# Fitting a minibinder to a YopX family protein

A tryptophan sits beside a tyrosine in a helix of the target, a YopX family protein from Lachnospiraceae. Nearby strands and loops complete the site, which faces a helical minibinder of 93 residues.

Target sequence: MQRKILFKAKSTDTGKWEEGLPNYCSTDGSVTKMVSYSPGSFKVFSIEPGTLCQYTGFMDVRGKKIFENDVVRILGNDNSLKKIIFAEKPIYDNICEDEVDKVYGWFYEGYPNNSVGALPLTVHDIEYWEMEVVGNSSDYKEEGATND

Starting binder: MKKTEKLKVIIERLKEELPEEIKEEVISDLESLLKFMERKKGKNGKSGLSTDIFKYMNILNYPKDEFKIVLRAVKALYEKLFPGEDDDEDEDN

Here is the predicted structure of the unmutated complex.
């Protein structure tokens, strides 16, 4: 299996999420432009700062790609939301008792507030709990921060 | 014993064992999980029952202290009620 390298970010030109690959970094290492491909076309676009999201390699139950910071709903319930994060998380030897190791990877956690720990994102959980992407938390963070 | 039948038994025992302040909500939510599992006929994974309860309560974003109380009770009941069975890999419905 070959790992698919893909990102999405909001285009400063359209204000819309576009998929592609980083094309240009500024001297501080931040990605400022991306390239997208489609059959018969090649497009370079500038991105809004802080909206670069990595493809997790997973698809939701409708076949929509799941990216970093995407918000999924569970079992068709708009009040049961999880955010997809890349994280270092502890592994416990018993339910919530002793940390014995750590894992890096993709997780889902409660959104907008997480009261319990994040869980590893898996094909089983996506299919069994019928996860569906409904948005991305990058669309909402600036408004929440402004209001506080 | 099927995973759904095990859940029915555990729900009935939890009615007697959970603290009153969380019992009604937890029992209601686990009964909803049971209905969901019954609707999934033949599509349930090979995950264990305690794992499914753990994930469902995580999905519902339970307060951490209530989460721990319920999961410890479920684990203890599973070992008591289904001795010798592997909680990590229950049979599909």

All structures and binding outcomes here come from computation, and none has been measured. Each trial mutates the reference, meaning the best design so far, and is compared with it.

## Y56->V

Binder Y56, in helix 3, rests against target W129. Does Y56->V damage the interface?

Yes, binding likely suffers. No reliable bound structure emerges, perhaps because valine is too short to replace a ring against the tryptophan. The starting design remains the reference.

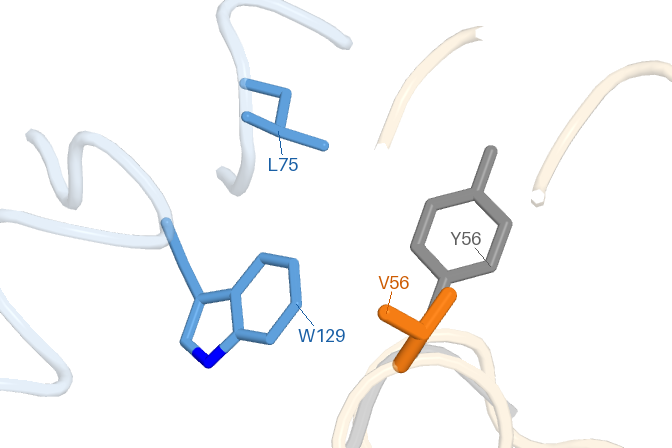
Y56->V near target L75 and W129, with the old side chain in gray, the new in orange and the target's residues in blue. Only one of the repeated predictions is pictured each time, with dashes for its possible hydrogen bonds; the text goes by what most predictions agree on, which may be fewer bonds.

## F36->K and K55->L

In helix 2, binder F36 touches target L75, Y128 and W129. In helix 3, K55 lies against target L119, D125 and W129, forming a salt bridge with D125. After F36->K and K55->L, does the binder attach better?

No, it is predicted to attach less well, and its placement becomes uncertain. A charge on a hydrophobic patch or the missing salt bridge could each be responsible. Neither mutation is kept.

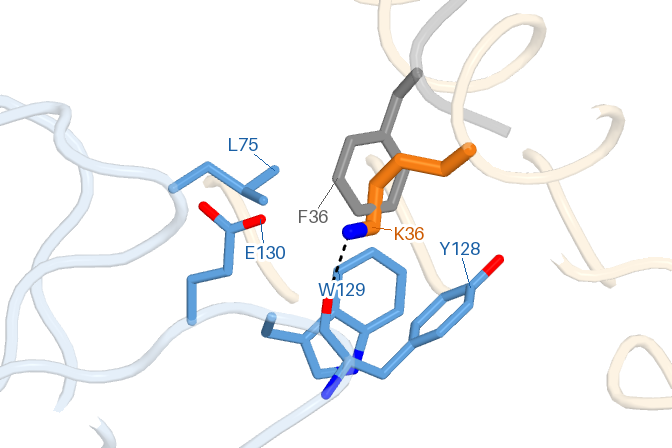
F36->K with target L75, Y128, W129 and E130.

## N58->F

Binder N58, in helix 3, hydrogen-bonds to target K82 and the G117 backbone, and touches V116 and L119. Is N58->F likely to strengthen binding?

Yes, likely. The backbone hydrogen bond to target K82 survives, and the ring packs against K82, Y108, V116, A118 and L119. Binder N61 also gains a hydrogen bond to K82. Covering this largely nonpolar surface seems to outweigh losing the asparagine's hydrogen bonds and a few contacts with target Y128 and W129. F58 joins the reference.

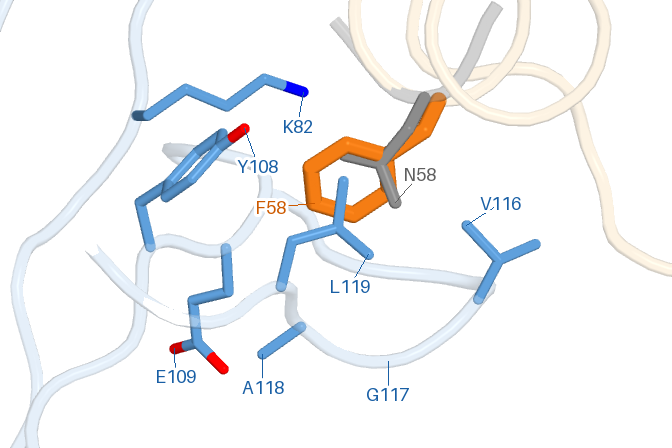
N58->F among target K82, Y108, V116, A118 and L119.

## S50->L and A76->E

Neither binder S50, in helix 3, nor A76, in helix 4, has a lasting contact with the target. With S50->L and A76->E, would the complex be more or less stable?

More stable, by prediction, and both mutations are kept. The new side chains also stay off the target, but binder L33 and K55 regain contact with target W129, and Y56 reaches target L75. The effect may be indirect, through how the helices settle, and neither mutation can be credited alone.

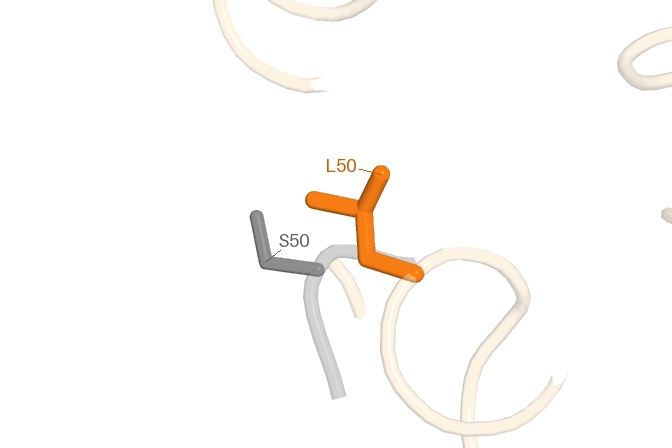
S50->L, with no target residue close enough to draw.

## F58->A

Binder F58 now covers target K82, Y108 and the stretch from V116 to L119. Does F58->A harm the interface?

Yes, predicted binding suffers greatly, and no dependable complex is found. A methyl group presumably leaves bare most of the surface the ring covered. F58 stays.

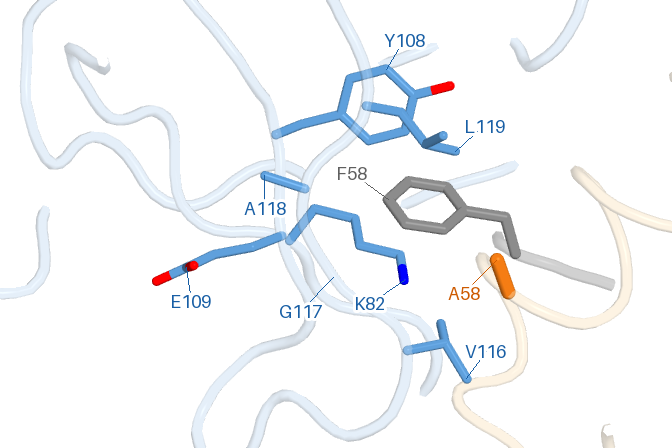
F58->A beside target K82, Y108 and V116 to L119.

## Y56->V with F58, L50 and E76 present

Binder Y56 now touches target L75 as well as W129. Does the binder attach better after Y56->V in this setting?

No, it is expected to attach far less well, again without a credible bound arrangement. The earlier gains apparently cannot make up for removing this ring, so Y56 stays.

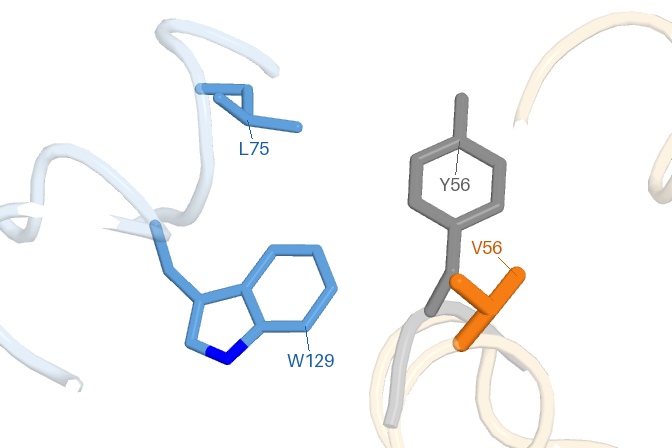
Y56->V next to target L75 and W129.

## F36->R, K40->V and N61->W

Binder F36 sits on target L75, Y128 and W129. One turn along, K40 touches target Y128, hydrogen-bonds to its backbone and pairs with E130. Binder loop residue N61 hydrogen-bonds to target K82 and the N79 backbone. Are F36->R, K40->V and N61->W likely to strengthen binding?

No, they probably weaken it severely, and all are dropped. The binder has no well-defined position. Aromatic packing, a salt bridge and polar loop contacts are all disturbed, so the cost cannot be pinned on one mutation.

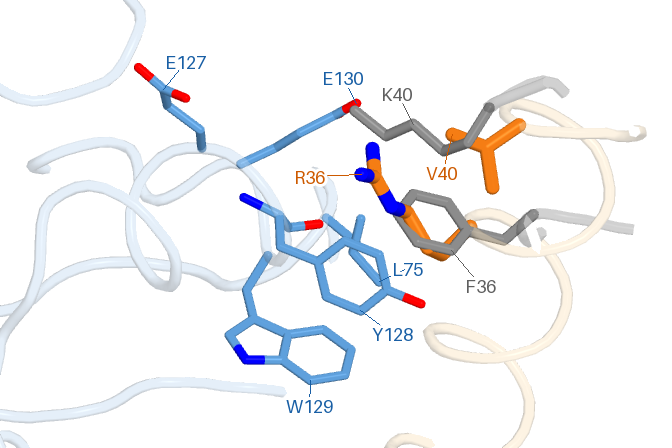
F36->R and K40->V near target L75, Y128, W129 and E130.

## M37->F

Binder M37, in helix 2, only grazes target Y128. Would M37->F make the complex more or less stable?

The modelled complex is more stable, and F37 is carried forward. The ring itself still only grazes target Y128, but binder D52 now hydrogen-bonds to that tyrosine and packs against it and W129. The larger residue may help by positioning its neighbours.

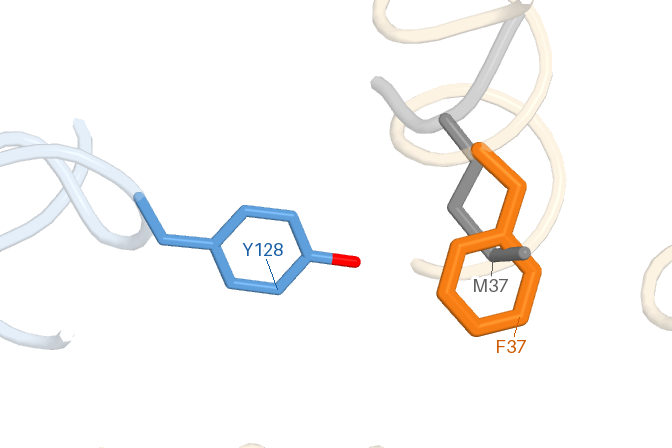
M37->F beside target Y128.

## N61->R

Binder N61 hydrogen-bonds to target K82 and the backbones of N79 and L81. Does N61->R damage the interface?

Yes, binding likely suffers badly, and the binder cannot be placed with confidence. A short, neutral amide can both donate and accept hydrogen bonds, whereas arginine is long and would bring positive charge near target K82. That mismatch may explain the loss. N61 stays.

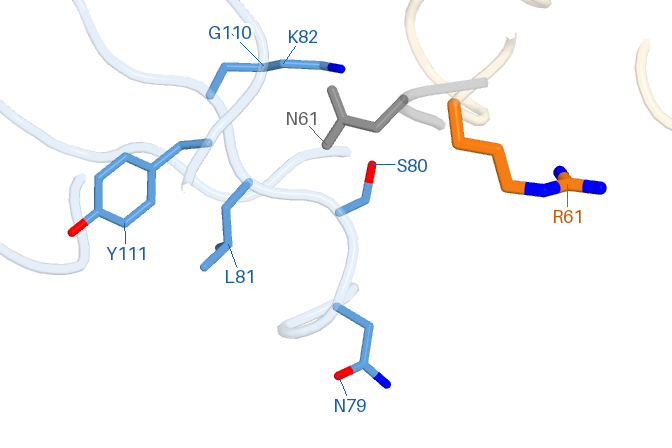
N61->R near target N79, S80, L81 and K82.

## G45->N and K75->S

Binder G45, in a loop, brushes target H124 and Y128, while binder K75, in helix 4, makes no consistent contact. Does the binder attach better after G45->N and K75->S?

No, the prediction is about as before. N45 packs against target H124 and Y128 and hydrogen-bonds to Y128, while S75 stays clear. However, binder D52 loses its hold on Y128, and Y62 its backbone hydrogen bond to target S115. Gains and losses may cancel, and the reference is unchanged.

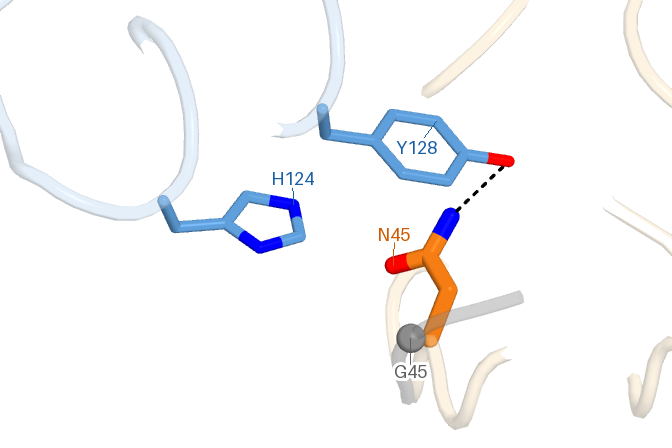
G45->N with target H124 and Y128.

## S47->I, F54->T and F58->I

Binder loop residue S47 skims target H124 and Y128. In helix 3, F54 touches target L119, and F58 spans K82, Y108 and V116 to L119. Are S47->I, F54->T and F58->I likely to strengthen binding?

No, they probably weaken it greatly, leaving no trustworthy bound structure. Two rings give way to smaller, branched side chains that plausibly cover less of the target, though their separate effects are unknown. None is kept.

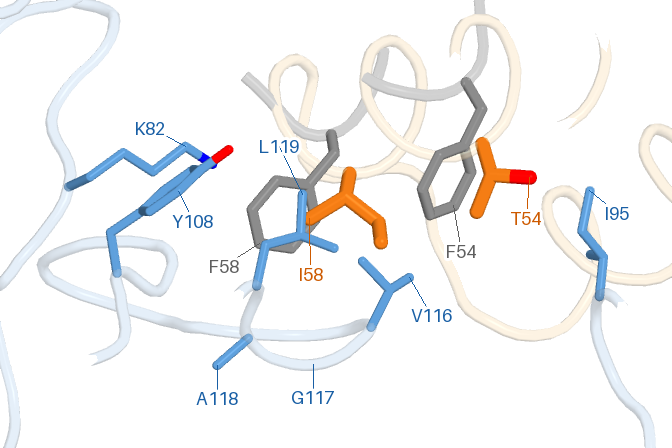
F58->I and F54->T near target K82, Y108, V116 and L119.

## F54->Y, F67->M and L71->I

Binder F54 leans on target L119. In helix 4, F67 touches target V116, and L71 has no regular target contact. With F54->Y, F67->M and L71->I, would the complex be more or less stable?

It is computed to be more stable, and all three enter the reference. Y54 keeps the contact with target L119, while M67 and I71 make no lasting ones. Binder Y62 loses its backbone hydrogen bond to target S115. These contacts do not explain the gain.

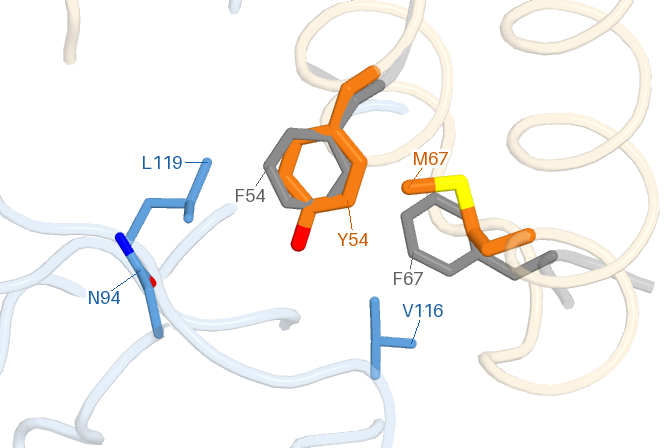
F54->Y and F67->M with target N94, V116 and L119.

## R39->D and K43->R

Binder R39, in helix 2, forms a salt bridge with target E130, and loop residue K43 just reaches target Y128. Do R39->D and K43->R harm the interface?

Yes, predicted binding falls steeply, and both are discarded. D39 makes no stable contact, R43 only brushes target H124, and binder D52 comes off target W129. Putting a negative charge near E130 is a plausible cause, although it is not tested alone.

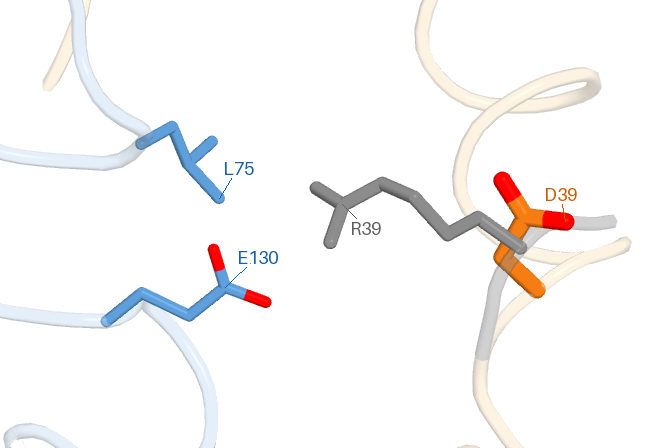
R39->D near target L75 and E130.

## I59->W

Binder I59, at the end of helix 3, fits against target I74 and W129. Does the binder attach better after I59->W?

No, it is predicted to attach much less well. W59 retains both contacts, packs against and hydrogen-bonds to target Y108, and adds a backbone hydrogen bond to K82. Yet binder D52, K55 and Y56 lose packing with target Y128, L119 and L75, respectively. The bulky ring may dislodge the rest of the helix. I59 stays.

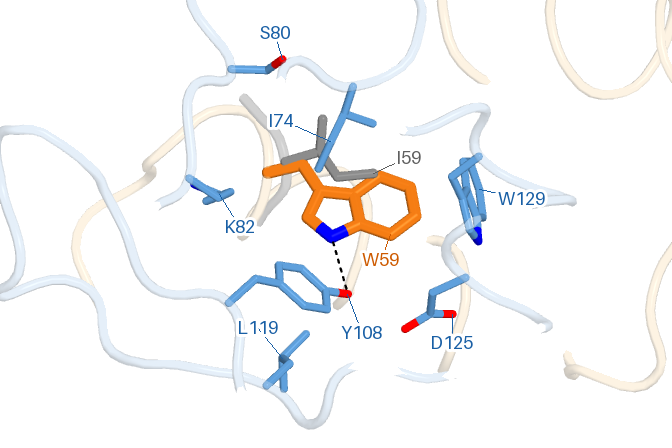
I59->W among target I74, K82, Y108 and W129.

## F36->P

Binder F36 lies across target L75, Y128 and W129. Is F36->P likely to strengthen binding?

No, it probably weakens it sharply. P36 reaches only target L75. Binder F37 now packs against target Y128, but N61 loses its hydrogen bond to the target's N79 backbone. The missing ring likely matters, and proline may also distort helix 2. F36 stays.

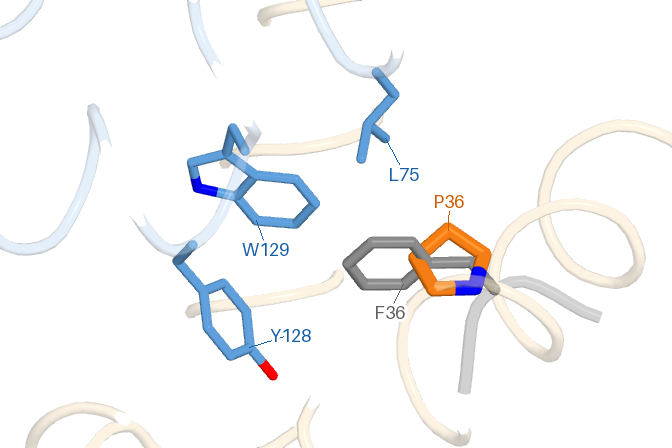
F36->P beside target L75, Y128 and W129.

## F58->V

Binder F58 contacts target K82, Y108 and V116 to L119. Would F58->V make the complex more or less stable?

Far less stable, in the prediction. V58 keeps the backbone hydrogen bond to target K82 but packs only against V116 and L119. Binder N61 shifts from target N79 toward N113 and S115, while K40 and Y56 lose packing with target Y128 and L75. As with alanine, hydrophobicity without the ring's breadth seems insufficient. F58 stays.

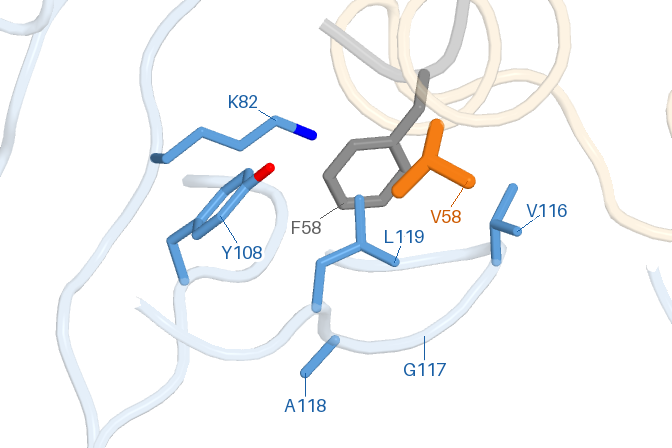
F58->V with target K82, Y108, V116 and L119.

## L33->E, F37->L and K64->Y

In helix 2, binder L33 touches target W129, and F37 grazes target Y128. In helix 4, K64 rests on target V116. Do L33->E, F37->L and K64->Y damage the interface?

Yes, binding likely suffers heavily, and none is adopted. E33 leaves target W129, L37 still grazes Y128, and Y64 only skims S115 and V116. Binder Y54 and I59 gain contacts with target I95 and S80, but R39 loses its salt bridge and D52 its hold on target Y128. A charge beside the tryptophan may contribute, as may the smaller residue at binder position 37.

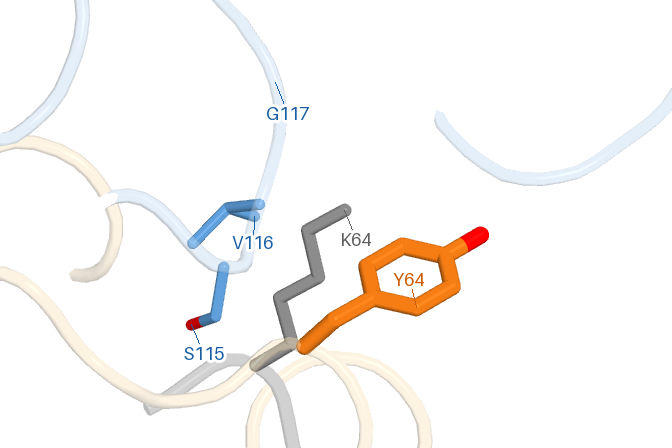
K64->Y near target S115, V116 and G117.

## F37->Y, I59->W and Y62->F

Binder I59 touches target I74 and W129, while F37 and loop residue Y62 make glancing contact with target Y128 and V116, respectively. Does the binder attach better after F37->Y, I59->W and Y62->F?

No, modelled attachment is much poorer, and the reference stands. Y37 and F62 remain marginal, while W59 keeps the isoleucine's contacts and adds a backbone hydrogen bond to target K82. Binder D52 and Y56 come away from target Y128 and L75. This resembles I59->W alone, suggesting the tryptophan is again a problem.

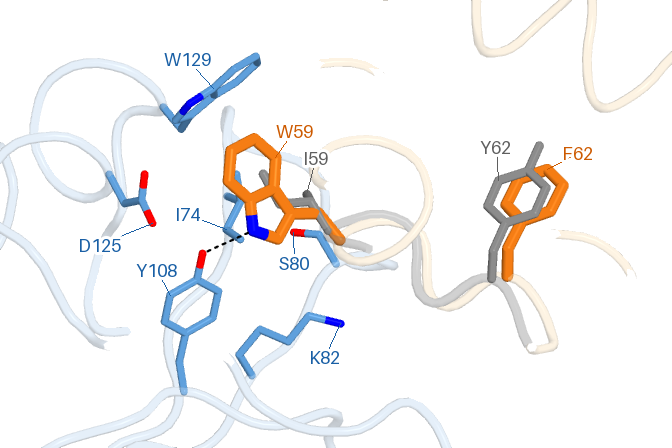
I59->W and Y62->F with target I74, K82, Y108 and W129.

## What this target wants

The best design carries M37->F, S50->L, F54->Y, N58->F, F67->M, L71->I and A76->E. It is predicted to bind far better than the start, and its interface is modelled with confidence.

Final binder: MKKTEKLKVIIERLKEELPEEIKEEVISDLESLLKFFERKKGKNGKSGLLTDIYKYMFILNYPKDEMKIVIRAVKELYEKLFPGEDDDEDEDN

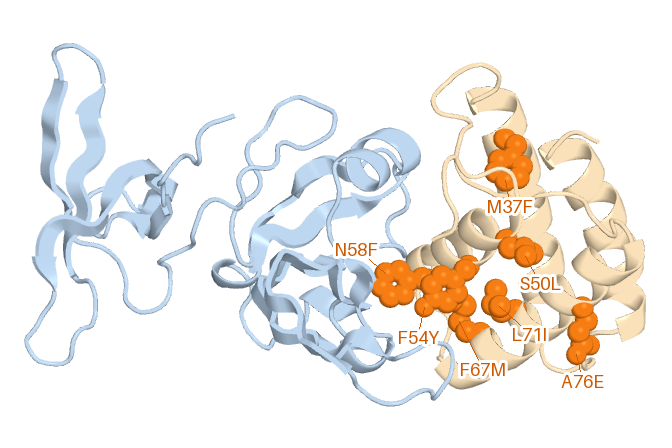
The final complex, with the target in pale blue, the binder in pale orange and side chains that differ from the start as orange spheres.

The predictions favor hydrophobic cover around target W129, supplied by binder L33, the rings of F36 and Y56, and a compact I59. They also favor a broad ring at binder position 58, where phenylalanine spans target K82, Y108 and V116 to L119 and outperforms asparagine, alanine and valine. Binder F37 appears to help indirectly, with D52 meeting target Y128.

Around these patches, the favored design keeps a short, neutral N61 for target N79 and K82. It also places positive side chains opposite the target's acids, with R39 and K40 facing E130 and K55 facing D125, although these are only tested in combined mutations.

The predictions argue against shrinking the rings at binder positions 56 and 58, and against proline at 36, tryptophan at 59 or arginine at 61. Less directly, they discourage charges at 33 and 36 and an acid at 39. New contacts at one position are not enough when neighbouring residues lose theirs.